User: A phenylalanine in a loop, between a helix and a strand, marks one face of the acetolactate synthase 2 small subunit from Gammaproteobacteria. What would suit this target in a nanobody?

Target: MEEYQLTLKANKRPETLERILRVIRHRGFEVKCLNVESTDSAFNLNFTLASKRPLSLLSHQLEKLFDIIEIN

Starting nanobody: QVQLVESGGGLVQAGGSLRLSCAASGSISSRNIMGWYRQAPGKERELVAAINRGGSTDYADSVKGRFTISRDNAKNTVYLQMNSLKPEDTAVYYCNFRNFVSYGDGTKTYTYWGKGTPVTVSS

Here is the predicted structure of the unmutated complex.
């Protein structure tokens, strides 16, 4: 079981956070902690994630979401 | 580094059309998304449209059916055709470029913004 830190920046649309969380769940990652901060134009999301799976499975799916501006 | 050069903005009457262009140059990855955002006075910047290299698109609800995004992958240039313009489309339009780069066991994104091109739609 690995623990990961994942930082995302995303567009402020009503469905954005739910869609991100759905992708995380579908790829087999558990959210241990989430901090959400709004800026003028975006959400900044700081996740602590746990999984037996490599982070790349998640990050490759997240980059397909048009609302994702940055992945770090 | 990626450099973005925007063109095509200006003043237009309601019901008119404009075409925006944005050319990207520099360190372009094989995985990227190009798009357009806009910011009207007193409002936050919002997504207008985005397109990936495969041609899949996403649009804000407010512009669906009126705006069309396209890209020329060989020129790394994105276009926004804006038809049936309304006064509420008045904003500064920003080109956006997102490079996705493999980094360790994940992805890192390098995001670039154009300087913005003003669009004014008069009634």
């Amino acid at each position: 079981m690995e623990e990961y830190q994942l930082t995302l920046k995303a567009n402020k649309r009503p469905e954005t956070l739910e869609r991100i969380l759905r992708v995380i769940r579908h790829r087999g990652f558990e959210v241990k902690c989430l901090n959400v901060e709004s800026t003028d134009s975006a959400f900044n999301l700081n996740f602590t994630l746990a999984s037996k799976r490599p982070l790349s499975l998640l990050s490759h799916q997240l980059e397909k979401l048009f609302d994702i501006i940055e992945i770090n | 580094q990626v450099q973005l050069v925007e063109s095509g903005g200006g003043l237009v009457q309601a019901g008119g059309s404009l075409r925006l262009s944005c050319a990207a140059s520099g360190s372009i990855s094989s995985r990227n998304i190009m798009g357009w955002y806009r910011q009207a006075p007193g409002k936050e910047r919002e997504l207008v449209a985005a397109i990936n290299r495969g041609g899949s698109t996403d649009y804000a609800d407010s512009v669906k059916g009126r705006f069309t995004i396209s890209r020329d992958n060989a020129k790394n240039t994105v276009y926004l055709q804006m038809n049936s313009l309304k006064p509420e489309d008045t904003a500064v339009y920003y080109c956006n470029f997102r490079n996705f780069v493999s980094y360790g066991d994940g992805t890192k994104t390098y995001t670039y913004w154009g300087k913005g091109t003003p669009v004014t739609v008069s009634s």

Model: Every structure and binding effect here is computed, not measured. The starting nanobody, our first working design, has no reliably predicted pose. Numbering runs sequentially along each chain, without an antibody scheme.

User: If we introduce I51L/S56E, should we expect improvement?

Model: No, expect no meaningful change. The nanobody cannot be placed reliably with or without these CDR2 mutations, so contacts explain nothing. Neither is kept.

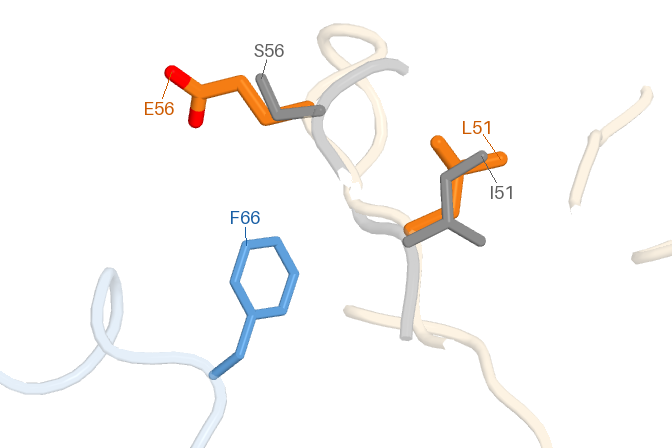
I51L/S56E near target F66, with old side chains gray, new ones orange and target residues blue. Throughout, dashed lines are the polar contacts of just the one model drawn; the description keeps to bonds found in a majority of the models.

User: Does Y59F improve binding?

Model: No, predicted binding is neither better nor worse. The new CDR2 phenylalanine only grazes target R13, and the working design stays unchanged.

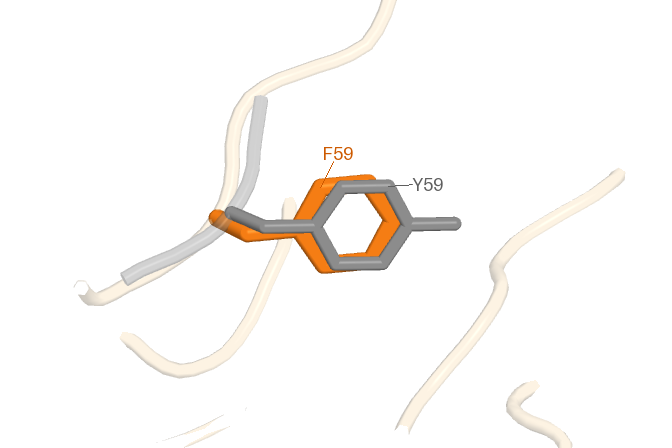
Y59F, with no target residue close enough to draw.

User: Would T109K bind more weakly or more strongly?

Model: More weakly, by prediction, so it is dropped. The pose remains uncertain with lysine at this CDR3 position, leaving the cause unclear.

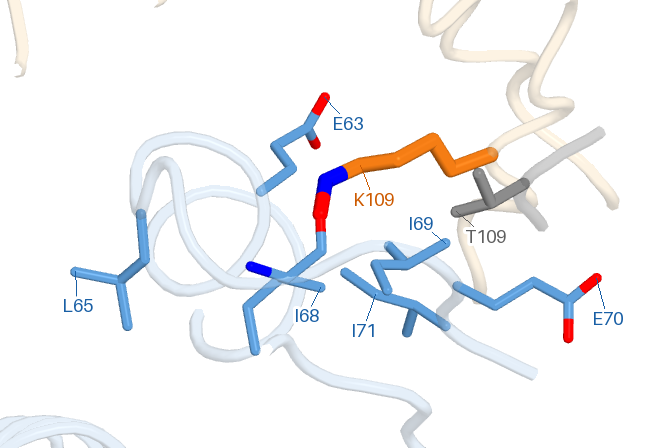
T109K beside target E63, L65 and I68 through I71.

User: How would you describe the impact of R31K/T109M?

Model: Positive, most likely, and this becomes the working design. A defined pose now appears, with K31 in CDR1 forming a salt bridge to target E63. Binder M109 lies against target E63 and I68 through I71, and its backbone hydrogen-bonds to that of I71. Flexible, nonpolar methionine plausibly suits these isoleucines better than threonine or charged lysine, though neither mutation can be credited alone.

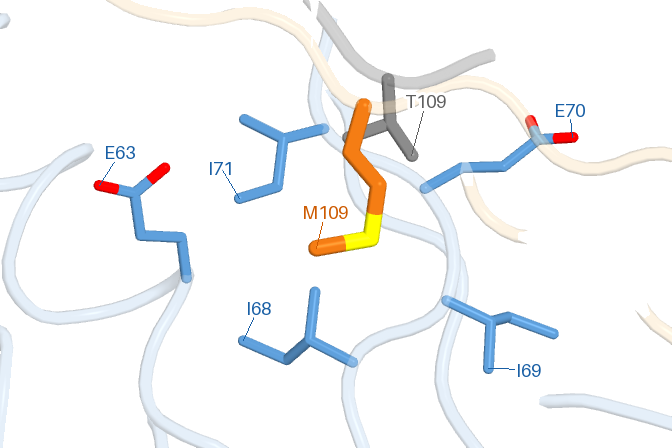
T109M beside target E63 and I68 through I71.

User: Should we expect a gain from adding I33Y/T57I?

Model: No, expect a steep decline. In the working design, I33 in CDR1 rests on target F66, the loop phenylalanine, while T57 in CDR2 brushes it. The variant has no dependable pose. Tyrosine may crowd the ring, but either mutation could be responsible.

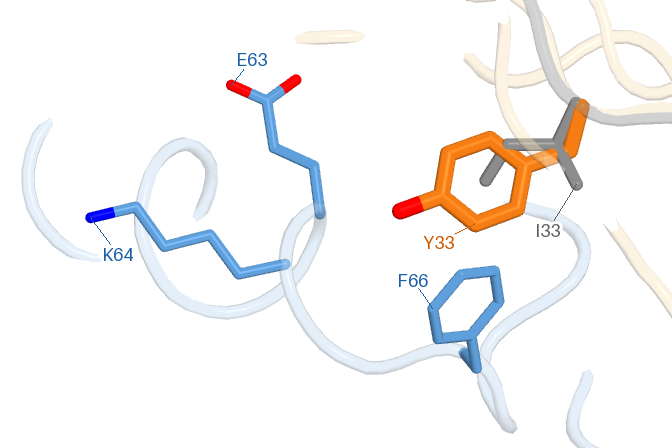
I33Y laid onto the earlier pose, with target E63, K64 and F66.

User: Is R98W/M109P/T111M an improvement?

Model: No, a large predicted regression, with the pose unresolved. All three positions are in CDR3. Binder R98 hydrogen-bonds to the target backbone at F66 and I68, M109 at I71, and T111 at I69. Tryptophan lacks arginine's multiple donors and proline has no backbone NH, so this network probably suffers.

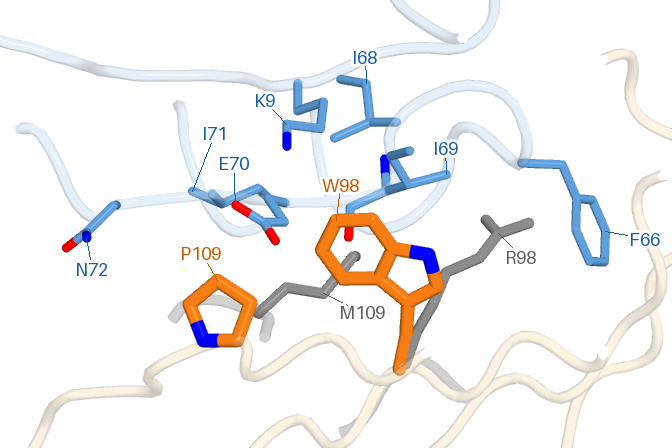
R98W and M109P laid onto the earlier pose, near target F66 and I68 through N72.

User: Would I33L bind more weakly than the working design, or more strongly?

Model: More weakly, the prediction says. Isoleucine sits against target F66, whereas leucine leaves the placement uncertain. Both are hydrophobic and equal in size, which suggests that branching shape matters here.

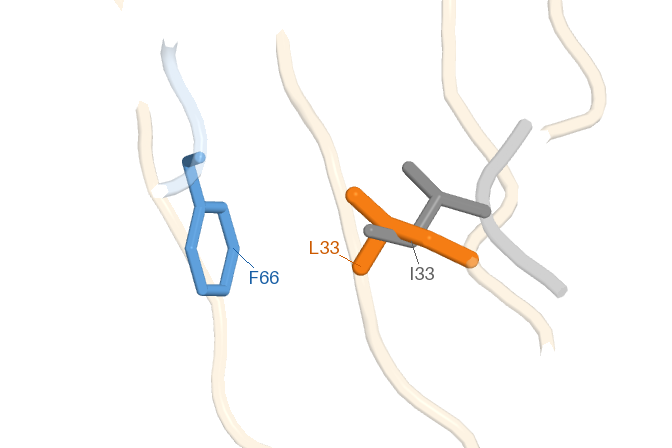
I33L beside target F66.

User: What impact does A50F/S56F/F100Y have?

Model: Strongly negative, most likely. Binder A50 and S56 in CDR2 contact target F66, and F100 in CDR3 leans on target E63. With the mutations, no clear pose remains. Two added rings may overfill the space around F66, although the tyrosine could also contribute.

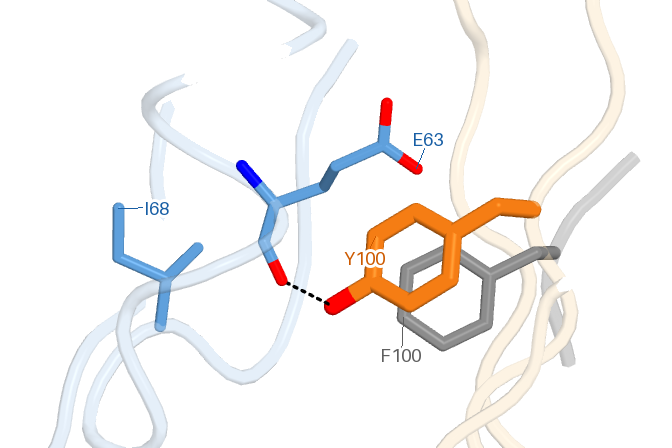
F100Y beside target E63 and I68.

User: If we introduce R98H/T111Y, should the binder improve?

Model: No, expect a large decline. The pose becomes unreliable when these two partners of the target backbone change. Histidine probably cannot match arginine's reach, and tyrosine may be too bulky beside target E70.

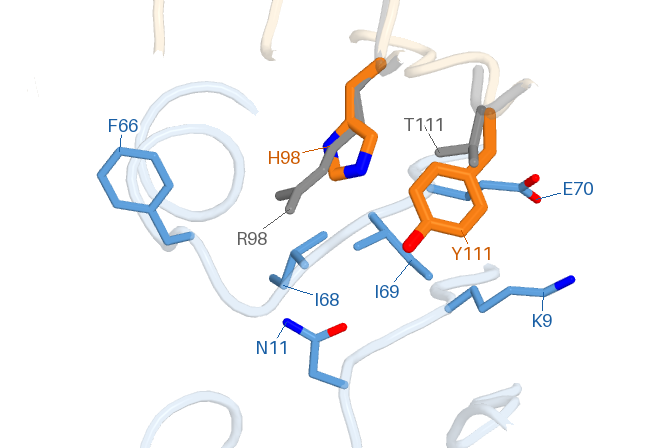
R98H/T111Y laid onto the earlier pose, with target K9, N11, F66 and I68 through E70.

User: Does T57I alone represent an improvement?

Model: No, a severe predicted regression, without a settled pose. Threonine's faint contact with target F66 does not explain so large an effect. This mutation could account for the I33Y/T57I result, leaving tyrosine's role there unknown.

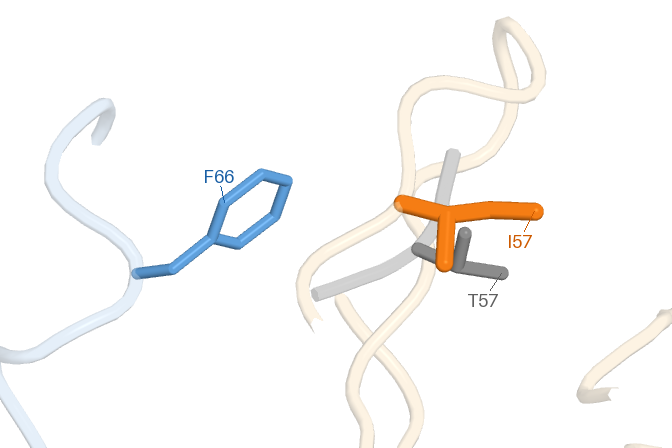
T57I beside target F66.

User: Would R98I/K108R weaken or strengthen binding?

Model: Much weaker binding is expected, and the pose is uncertain. In the working design, K108 in CDR3 hydrogen-bonds to target N72, while binder R98 holds the target backbone. An isoleucine side chain cannot donate hydrogen bonds, making R98I the likelier cause, though it is not isolated.

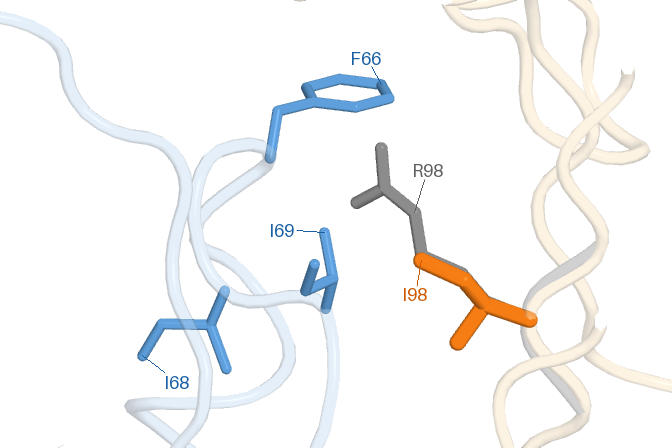
R98I laid onto the earlier pose, with target F66, I68 and I69.

User: How would you rate the effect of M109T/T111L?

Model: Sharply negative in the prediction, with no trustworthy placement. Going back to threonine probably sacrifices methionine's packing along the target strand. Leucine also lacks the hydroxyl that binder T111 can offer the backbone of target I69. The working design still carries only R31K/T109M.

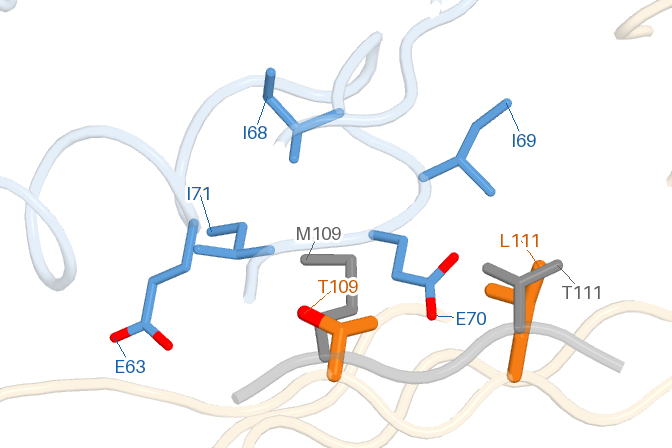
M109T/T111L beside target E63 and I68 through I71.

User: Should we expect G106Y/T107N/K108R to help?

Model: Yes, a large improvement is expected, and all three CDR3 mutations join the working design. Where glycine only skims the target helix, Y106 settles against its L55, S56 and S59. Binder N107 replaces threonine's glancing contacts with a hydrogen bond to target E63. Binder R108 loses lysine's hydrogen bond to target N72, and a like-charge approach between binder E44 and target D40 disappears in this step. Better coverage of the helix plausibly drives the gain, but the contributions cannot be separated.

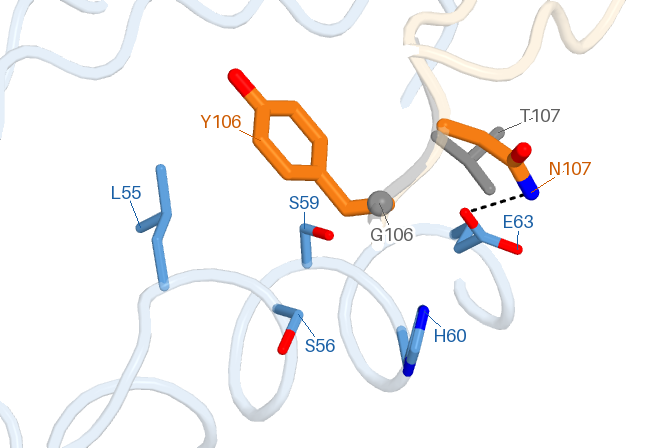
G106Y and T107N beside target L55, S56, S59, H60 and E63.

User: Is T111A an improvement on that?

Model: Yes, a predicted improvement, and it is carried forward. By now, binder T111 rests on target E70 without its earlier hydrogen bond to I69. Alanine keeps that packing and adds a backbone hydrogen bond to E70, although binder D105 loses one to target H60. The smaller side chain may let the backbone sit more favorably.

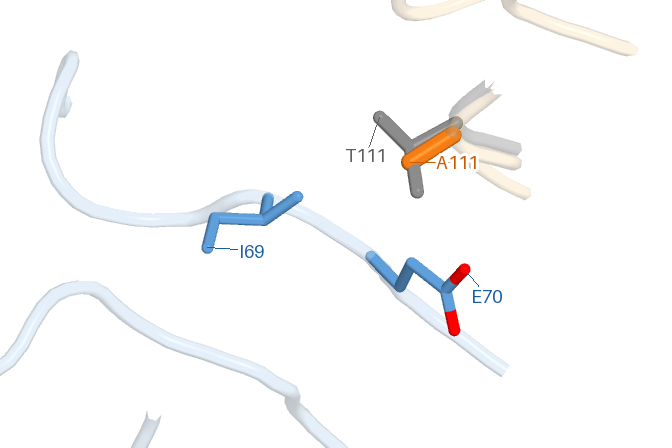
T111A beside target I69 and E70.

User: Would S56Q/Y59F/D105E bind more weakly or more strongly?

Model: Probably neither; predicted binding is roughly equal, so none is kept. Binder Q56 meets target F66 as serine does, and position 105 in CDR3 stays peripheral. Binder F59 gains a backbone hydrogen bond to target R13, and binder N52 now meets F66, but binder R108 loses packing against target N72. These shifts may cancel out.

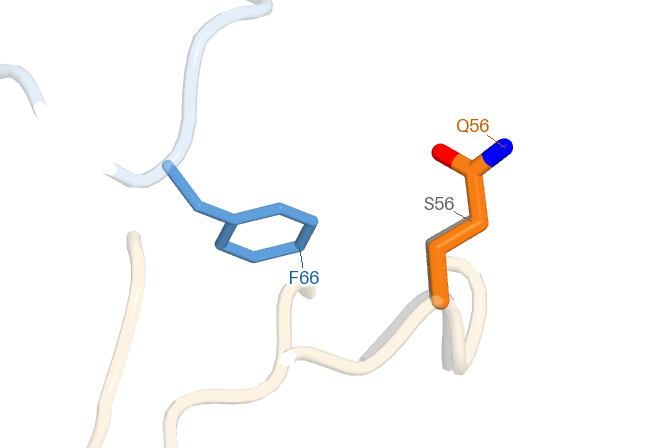
S56Q beside target F66.

User: How would you describe the impact of A50M/F100W?

Model: Strongly negative, most likely. The new side chains still contact target F66 and E63, respectively. However, binder S56 loses its packing on F66, and binder N107 loses its hydrogen bond to E63. The extra bulk seems to displace neighboring contacts.

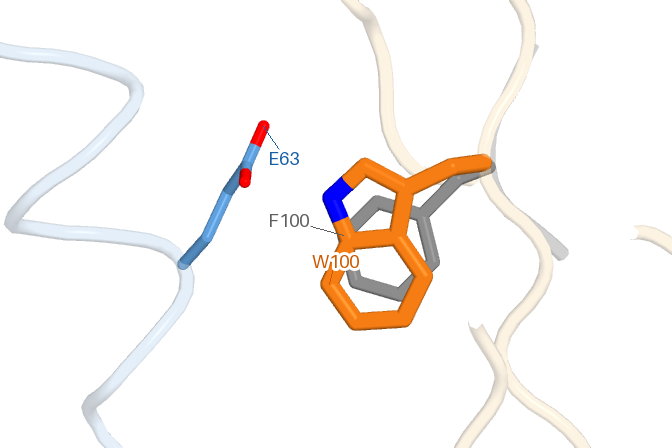
F100W beside target E63.

User: Which design comes out best overall?

Model: The one carrying R31K/G106Y/T107N/K108R/T109M/T111A. It is predicted to bind far better than the start, with a confidently modelled interface.

Its sequence: QVQLVESGGGLVQAGGSLRLSCAASGSISSKNIMGWYRQAPGKERELVAAINRGGSTDYADSVKGRFTISRDNAKNTVYLQMNSLKPEDTAVYYCNFRNFVSYGDYNRMYAYWGKGTPVTVSS

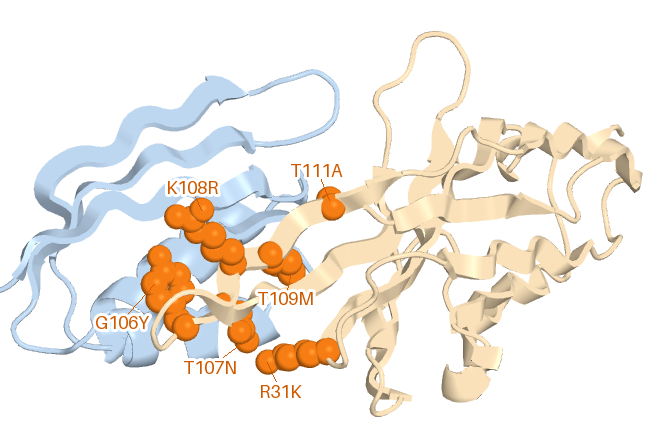
The final complex, with the target pale blue, the binder pale orange and side chains that differ from the start as orange spheres.

User: So what does this target want from a binder?

Model: Around target F66, the predictions favor a close-fitting cradle of binder I33, small A50 and polar S56, where glutamine also appears tolerated. Along the adjoining loop and strand, they favor R98 donating hydrogen bonds to the target backbone, nonpolar M109 against the isoleucines, and compact A111.

At the target helix, they favor aromatic Y106, with binder K31, N107 and F100 offering target E63 a positive charge, a hydrogen bond and packing. Binder E44 and D58 form salt bridges with target K12 and R13, and binder Y37 hydrogen-bonds to target N11, though no step tests these.

The predictions argue against I33L and T57I individually. On the less direct evidence of combined mutations, they also discourage replacing R98, putting proline or threonine at 109, and adding bulk at binder positions 50, 100 and 111.